# Nanobody variants against integration host factor subunit beta

Target, integration host factor subunit beta: MKKSDFIDSLSNNLNNYSEIDISISADLIQKAIIDSLKKRHRIEIRGFGTFCIRDRKSIRARNPKSGESIELPKRSIPYFRASKLLKQRIN

Starting nanobody (VHH), numbered sequentially along the chain: QLQLVETGGGLVKPGGSLRLSCVVSGFSILLIALAWVRQAPGKELEWVSSILPLLDETYYEDSVKGRFTISTDNAKNTLYLQMSSLKPEDTAVYYCAREELTDDGEIDLHWGQGTQVTVSS

All structures and binding outcomes described here were computed by a structure prediction model rather than measured.

## 1. G105->Y/E106->Y

The mutant G105->Y/E106->Y ranked worse than its parent, the starting design. In the parent's CDR3, the G105 backbone hydrogen-bonded to target R56, while E106 had no stable partner. The mutant could not be placed reliably, but tyrosine may have disfavored a loop conformation accessible to glycine.

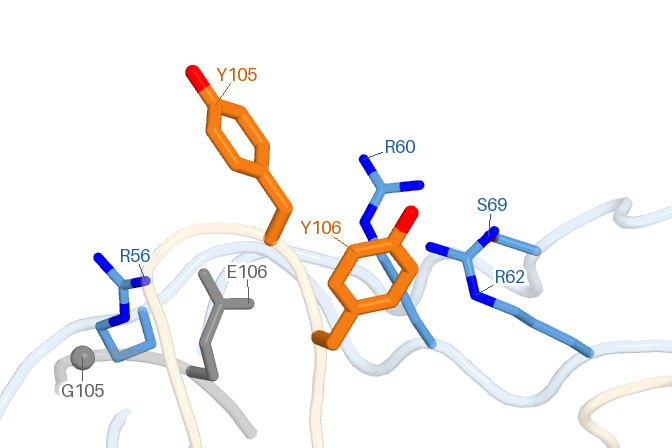
G105->Y/E106->Y overlaid on the parent's pose, with old side chains gray, new ones orange, and target R56, R60, R62 and S69 blue. Dashes in these pictures mark polar contacts in a single prediction; the discussion ignores those that don't recur across predictions.

## 2. F27->M/E99->V

Predicted affinity was lower for F27->M/E99->V. Binder F27 in CDR1 had made no consistent contact, whereas E99 in CDR3 lay against target L72 and formed a salt bridge with R75. Valine cannot pair with arginine, a plausible cause, although the mutant's binding mode was unresolved.

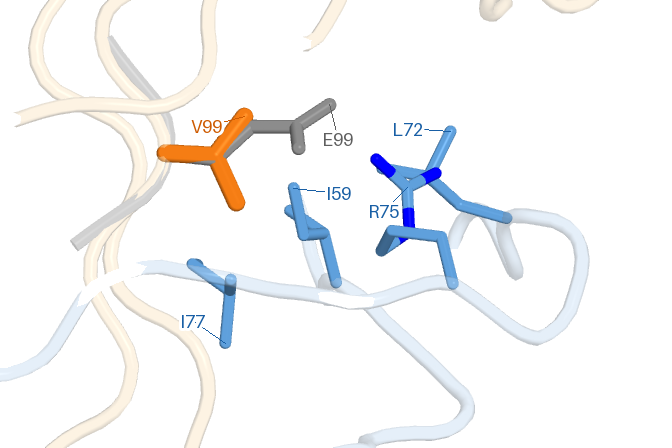
E99->V overlaid on the parent's pose, with target I59, L72, R75 and I77.

## 3. E99->W/I107->L

The CDR3 pair E99->W/I107->L was predicted to be deleterious. A bulky, neutral ring replaced the carboxylate facing target R75, and leucine reshaped a side chain that had rested on target R56 and I59. No dependable complex emerged, and the two effects could not be separated.

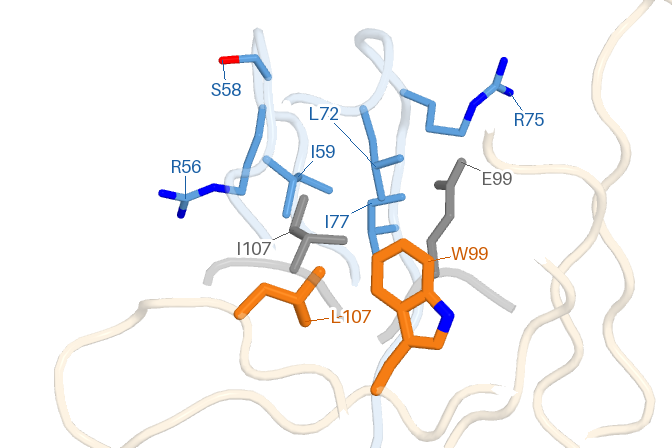
E99->W/I107->L with target R56, S58, I59, L72, R75 and I77.

## 4. L52->I/E106->G

L52->I/E106->G ranked better and became the parent. In CDR2, I52 retained leucine's packing against target S76 and P78, while binder G106 only grazed target I59. Binder H110 and W111 gained contacts with target P64 and E68, respectively. Glycine may have let CDR3 settle along the target, or isoleucine may have fitted its site more closely.

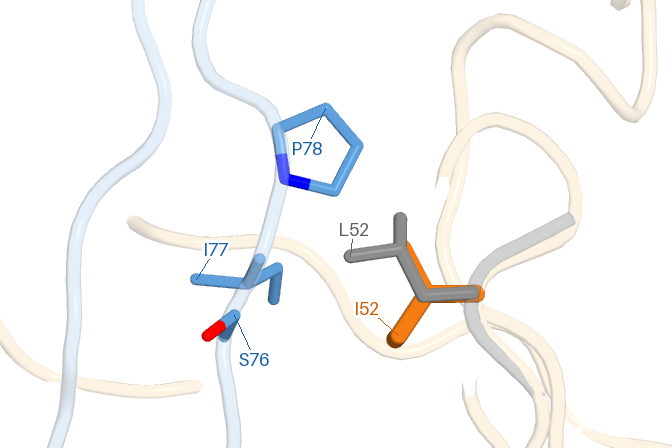
L52->I with target S76, I77 and P78.

## 5. G105->Y/G106->A

Predicted affinity was far lower for G105->Y/G106->A than for the new parent. Both glycines were replaced in the CDR3 segment that had hydrogen-bonded to target R56 and brushed I59. The mutant's placement was uncertain, but, as in mutant 1, the result suggested that this segment needed backbone freedom or had little room for a ring.

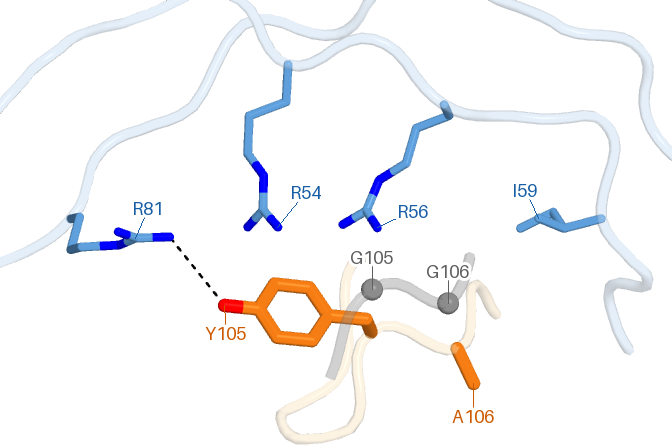
G105->Y/G106->A with target R54, R56, I59 and R81.

## 6. D103->S/L109->I

D103->S/L109->I was computed to be unfavorable. In the parent's CDR3, D103 hydrogen-bonded to target Y79, and L109 lay against target A61 and I70 while pairing backbones with R62. Serine might not reach the tyrosine, and isoleucine's branching might disturb the packing, but no trustworthy model of the mutant was available to check either idea.

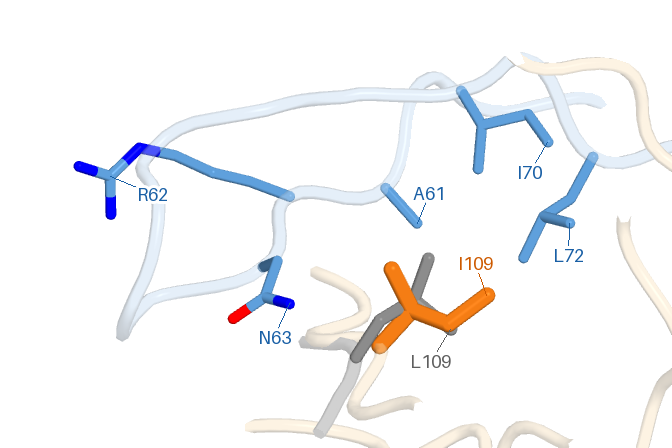
L109->I with target A61, R62, N63, I70 and L72.

## 7. Y59->F/L101->I

The mutant Y59->F/L101->I ranked far worse. Binder Y59 in CDR2 had leaned on target R75 and hydrogen-bonded to the S76 backbone, while L101 in CDR3 sat among target R54, R56, I77 and Y79. Phenylalanine lacks the hydroxyl, and isoleucine branches nearer the backbone. Either difference could have mattered, and the mutant's orientation remained undetermined.

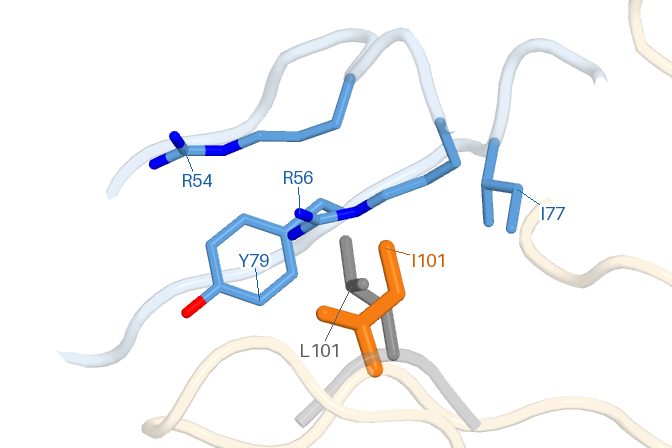
L101->I with target R54, R56, I77 and Y79.

## 8. E57->H/E99->I/H110->I

E57->H/E99->I/H110->I was predicted to be strongly deleterious. Binder E57 had made only marginal contact with target R40 and S76, and binder H110 had rested on target P64. Like the earlier replacements of binder E99, this mutant lacked the acidic partner of target R75 and gave no well-defined complex. That pattern implicated the salt bridge without isolating it.

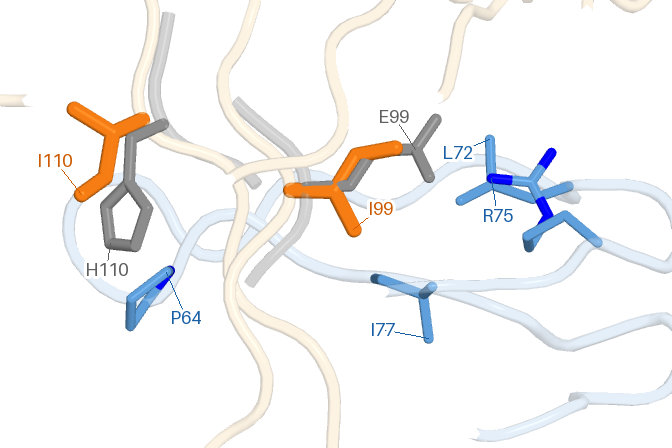
E99->I/H110->I overlaid on the parent's pose, with target P64, L72, R75 and I77.

## 9. S28->N/L54->V/I107->L

Predicted affinity was higher for S28->N/L54->V/I107->L, which was carried forward. In CDR1, N28 reached target Q30, where the shorter serine had held no lasting contact. In CDR2, V54 kept I34 and L37 of the target helix and added K38. Binder L107 retained target I59, A61, L72 and the backbone bond to R62, but lost I77.

Elsewhere, binder L30 and L55 gained packing with target I34 and R40, respectively, and binder S50 hydrogen-bonded to target R75. Binder Y59 lost its bond to target S76, and binder L109 its contact with target I70. The gains around the helix may have outweighed these losses.

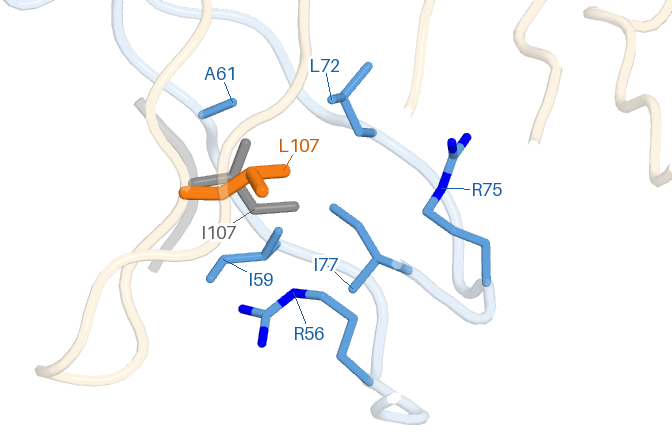
I107->L with target R56, I59, A61, L72, R75 and I77.

## 10. F27->M/L107->I

F27->M/L107->I ranked far better and became the parent. Restored binder I107 regained target I77 while keeping its other partners, and M27 merely skimmed target M1. The bond from binder Y59 to target S76 and the packing of binder L109 on target I70 returned, while binder S50 released target R75. Isoleucine appeared to suit this hydrophobic strand surface better than leucine, although methionine could also have contributed.

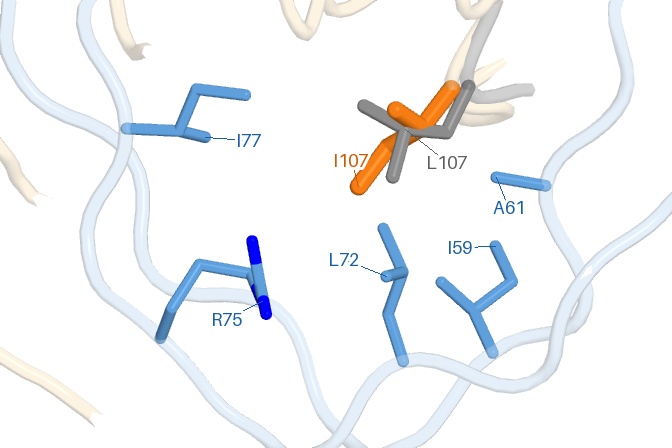
L107->I with target I59, A61, L72, R75 and I77.

## 11. L101->E/D108->M

L101->E/D108->M was computed to be highly unfavorable. Binder E101 formed salt bridges with target R54 and R56 but lost I77, and binder Y59 lost its bond to target S76. Binder M108 contacted target P64, as aspartate had. The new ion pairs may not have repaid the cost of desolvating a carboxylate and giving up leucine's nonpolar packing.

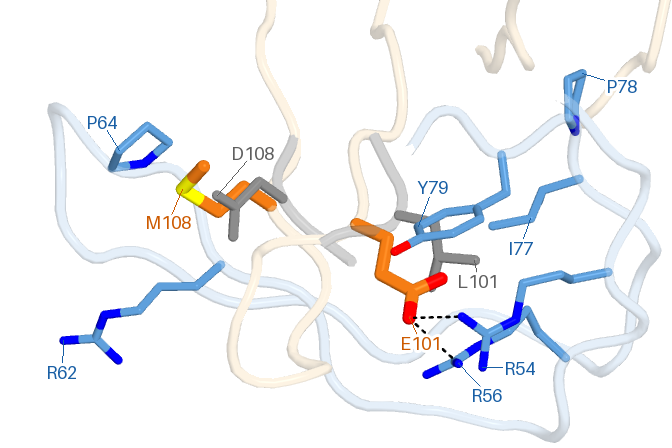
L101->E/D108->M with target R54, R56, R62, P64, I77, P78 and Y79.

## 12. M27->F/L30->E/I107->V

Predicted affinity was lower with M27->F/L30->E/I107->V. The shorter binder V107 kept target I59, A61 and the R62 backbone bond but no longer reached L72 or I77. Binder E30 placed a charge against hydrophobic target I34, while F27 engaged target M1 and K2. Binder A33 and L55 lost target I77 and K38, respectively. Poorer nonpolar packing was a likely explanation.

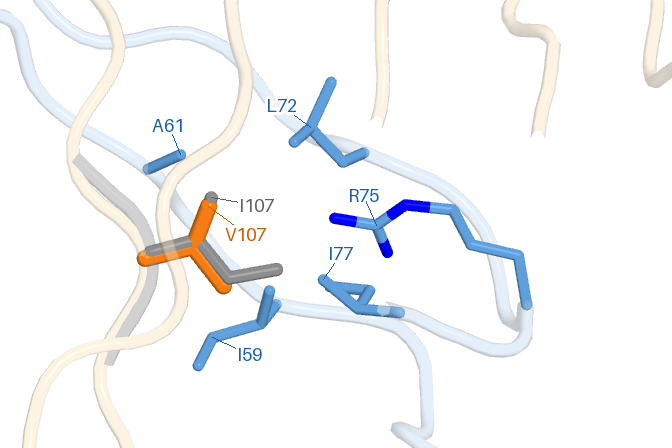
I107->V with target I59, A61, L72, R75 and I77.

## 13. V54->L/D103->E

V54->L/D103->E ranked far worse than the parent. Binder L54 met the same helix residues as valine, but neighboring L55 lost target K38 and R40. Binder E103 preserved the parent's salt bridge to target K87 but not its hydrogen bond to Y79. Each mutation added only a methylene group, suggesting that length mattered at one or both sites.

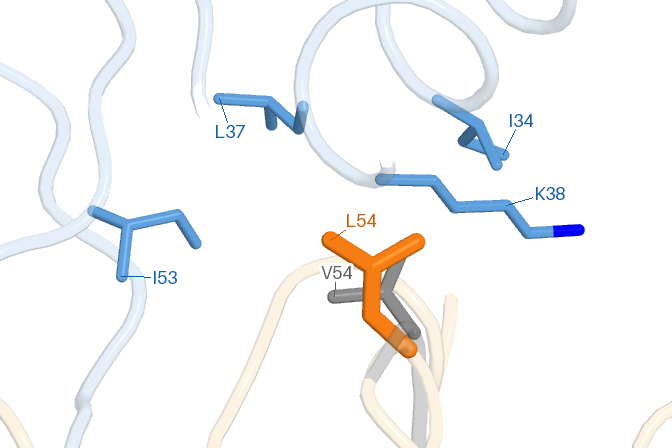
V54->L with target I34, L37, K38 and I53.

## 14. I52->S/E100->S

I52->S/E100->S was predicted to be markedly deleterious. Binder S52 exchanged packing on target S76 and P78 for a hydrogen bond to the S76 backbone, and binder S100 lost a faint contact with target I77. Binder V54 shifted from target I34 to P78, and binder L101 left target R54 and R56. New contacts from binder L55 and E99 apparently did not compensate, so isoleucine's bulk may have helped seat the loops.

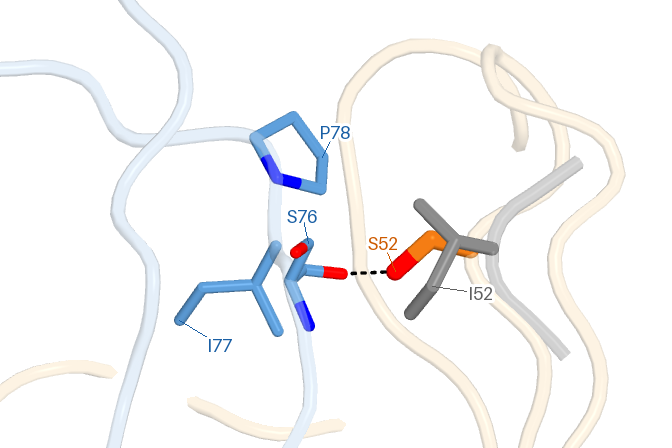
I52->S with target S76, I77 and P78.

## 15. G26->Q/I32->F/D108->L

Predicted affinity was much lower for G26->Q/I32->F/D108->L. Binder Q26 lay against target K2, F32 remained at the fringe of target P78, and L108 kept target P64. These local contacts did not explain the large decline. Farther away, binder L55 lost target K38, and binder Y59 lost its bond to target S76.

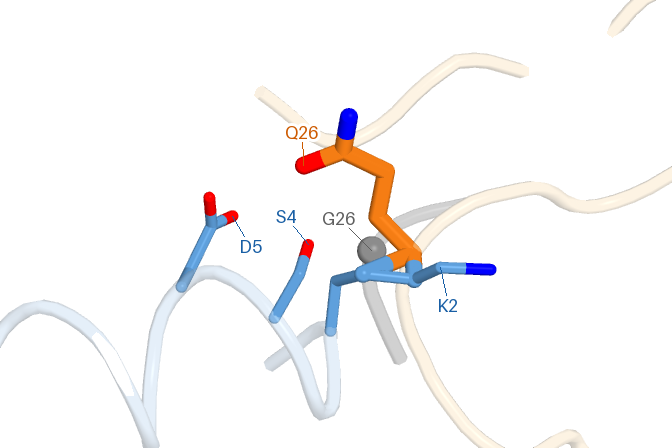
G26->Q with target K2, S4 and D5.

## 16. Y59->Q/L101->W/G106->Y

The mutant Y59->Q/L101->W/G106->Y ranked far worse. Binder Q59 bonded to the target K74 backbone instead of engaging R75 and S76. Binder W101 kept leucine's partners, and Y106 found no stable one. The hydrogen bonds from binder D103 and G105 to target Y79 and R56 disappeared, as did binder I107's packing on target L72, although binder E99 and I107 gained contacts with R56. The larger rings may have displaced CDR3.

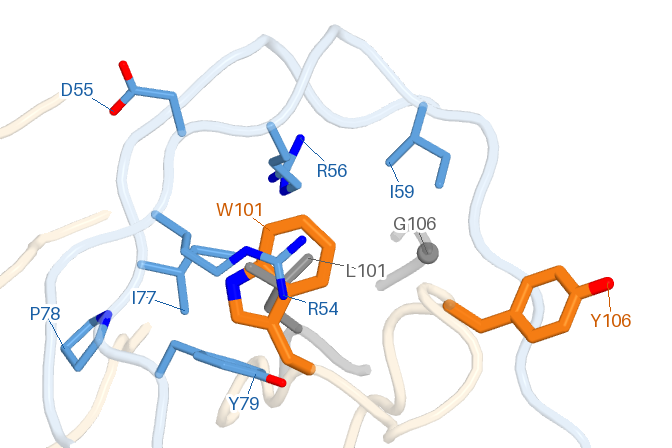
L101->W/G106->Y with target R54, D55, R56, I59, I77, P78 and Y79.

## 17. L31->W/S50->D

L31->W/S50->D was computed to be strongly unfavorable. In CDR1, W31 replaced glancing contacts with packing against target Q30, I33, I34 and F51. In CDR2, D50 formed a salt bridge with target R75, and further ion pairs appeared elsewhere. However, binder I52 and Y59 both lost target S76, and binder V54 lost target K38. The added interactions may have come at the expense of the existing CDR2 fit.

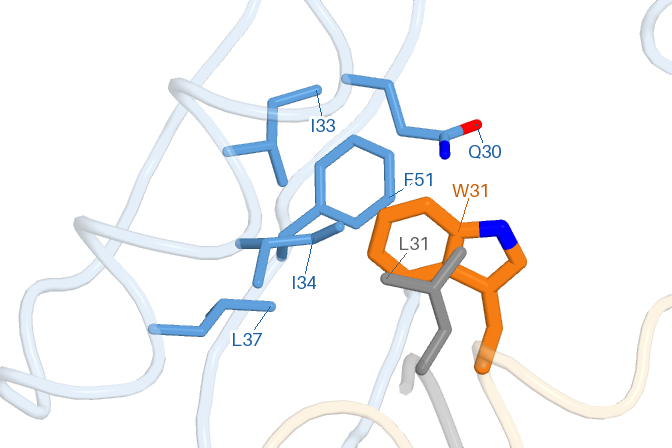
L31->W with target Q30, I33, I34, L37 and F51.

## Final design and target preferences

The best design was mutant 10, which ranked far better than the start. It carried F27->M/S28->N/L52->I/L54->V/E106->G, with position 107 returned to isoleucine.

Final sequence: QLQLVETGGGLVKPGGSLRLSCVVSGMNILLIALAWVRQAPGKELEWVSSIIPVLDETYYEDSVKGRFTISTDNAKNTLYLQMSSLKPEDTAVYYCAREELTDDGGIDLHWGQGTQVTVSS

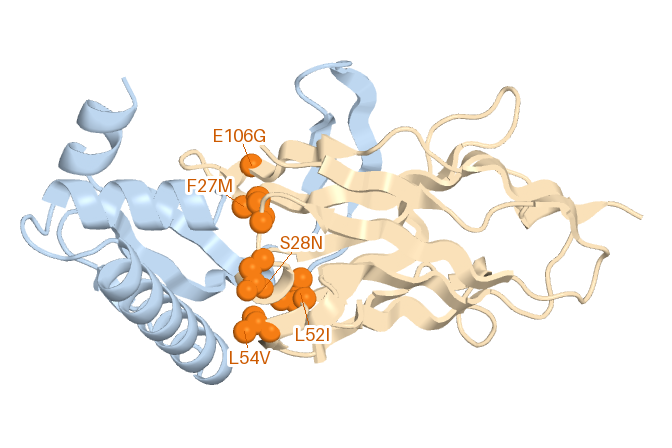
The final complex, with the target pale blue, the binder pale orange, and side chains differing from the start as orange spheres.

Because mutations were always combined, preferences at single positions remained inferences. The predictions favored aliphatic CDR3 side chains along the target's strands: binder L101 against target R54, R56, I77 and Y79, binder I107 against target I59, A61, L72 and I77, and binder L109 against target A61 and I70. Binder I107 and L109 also paired with the target R62 backbone, following flexible glycines at 105 and 106. In CDR2, the favored residues were I52 beside target P78 and compact V54 on the target helix, supported by L55.

The favored polar partners were binder E99 for target R75, binder D103 for target Y79 and K87, and binder Y59 for the target S76 backbone. The predictions argued against removing these groups, placing aromatic rings at binder positions 101, 105 or 106, or making positions 30, 52 or 101 polar. Extra salt bridges and larger side chains brought no predicted benefit when established packing and hydrogen bonds were lost alongside them.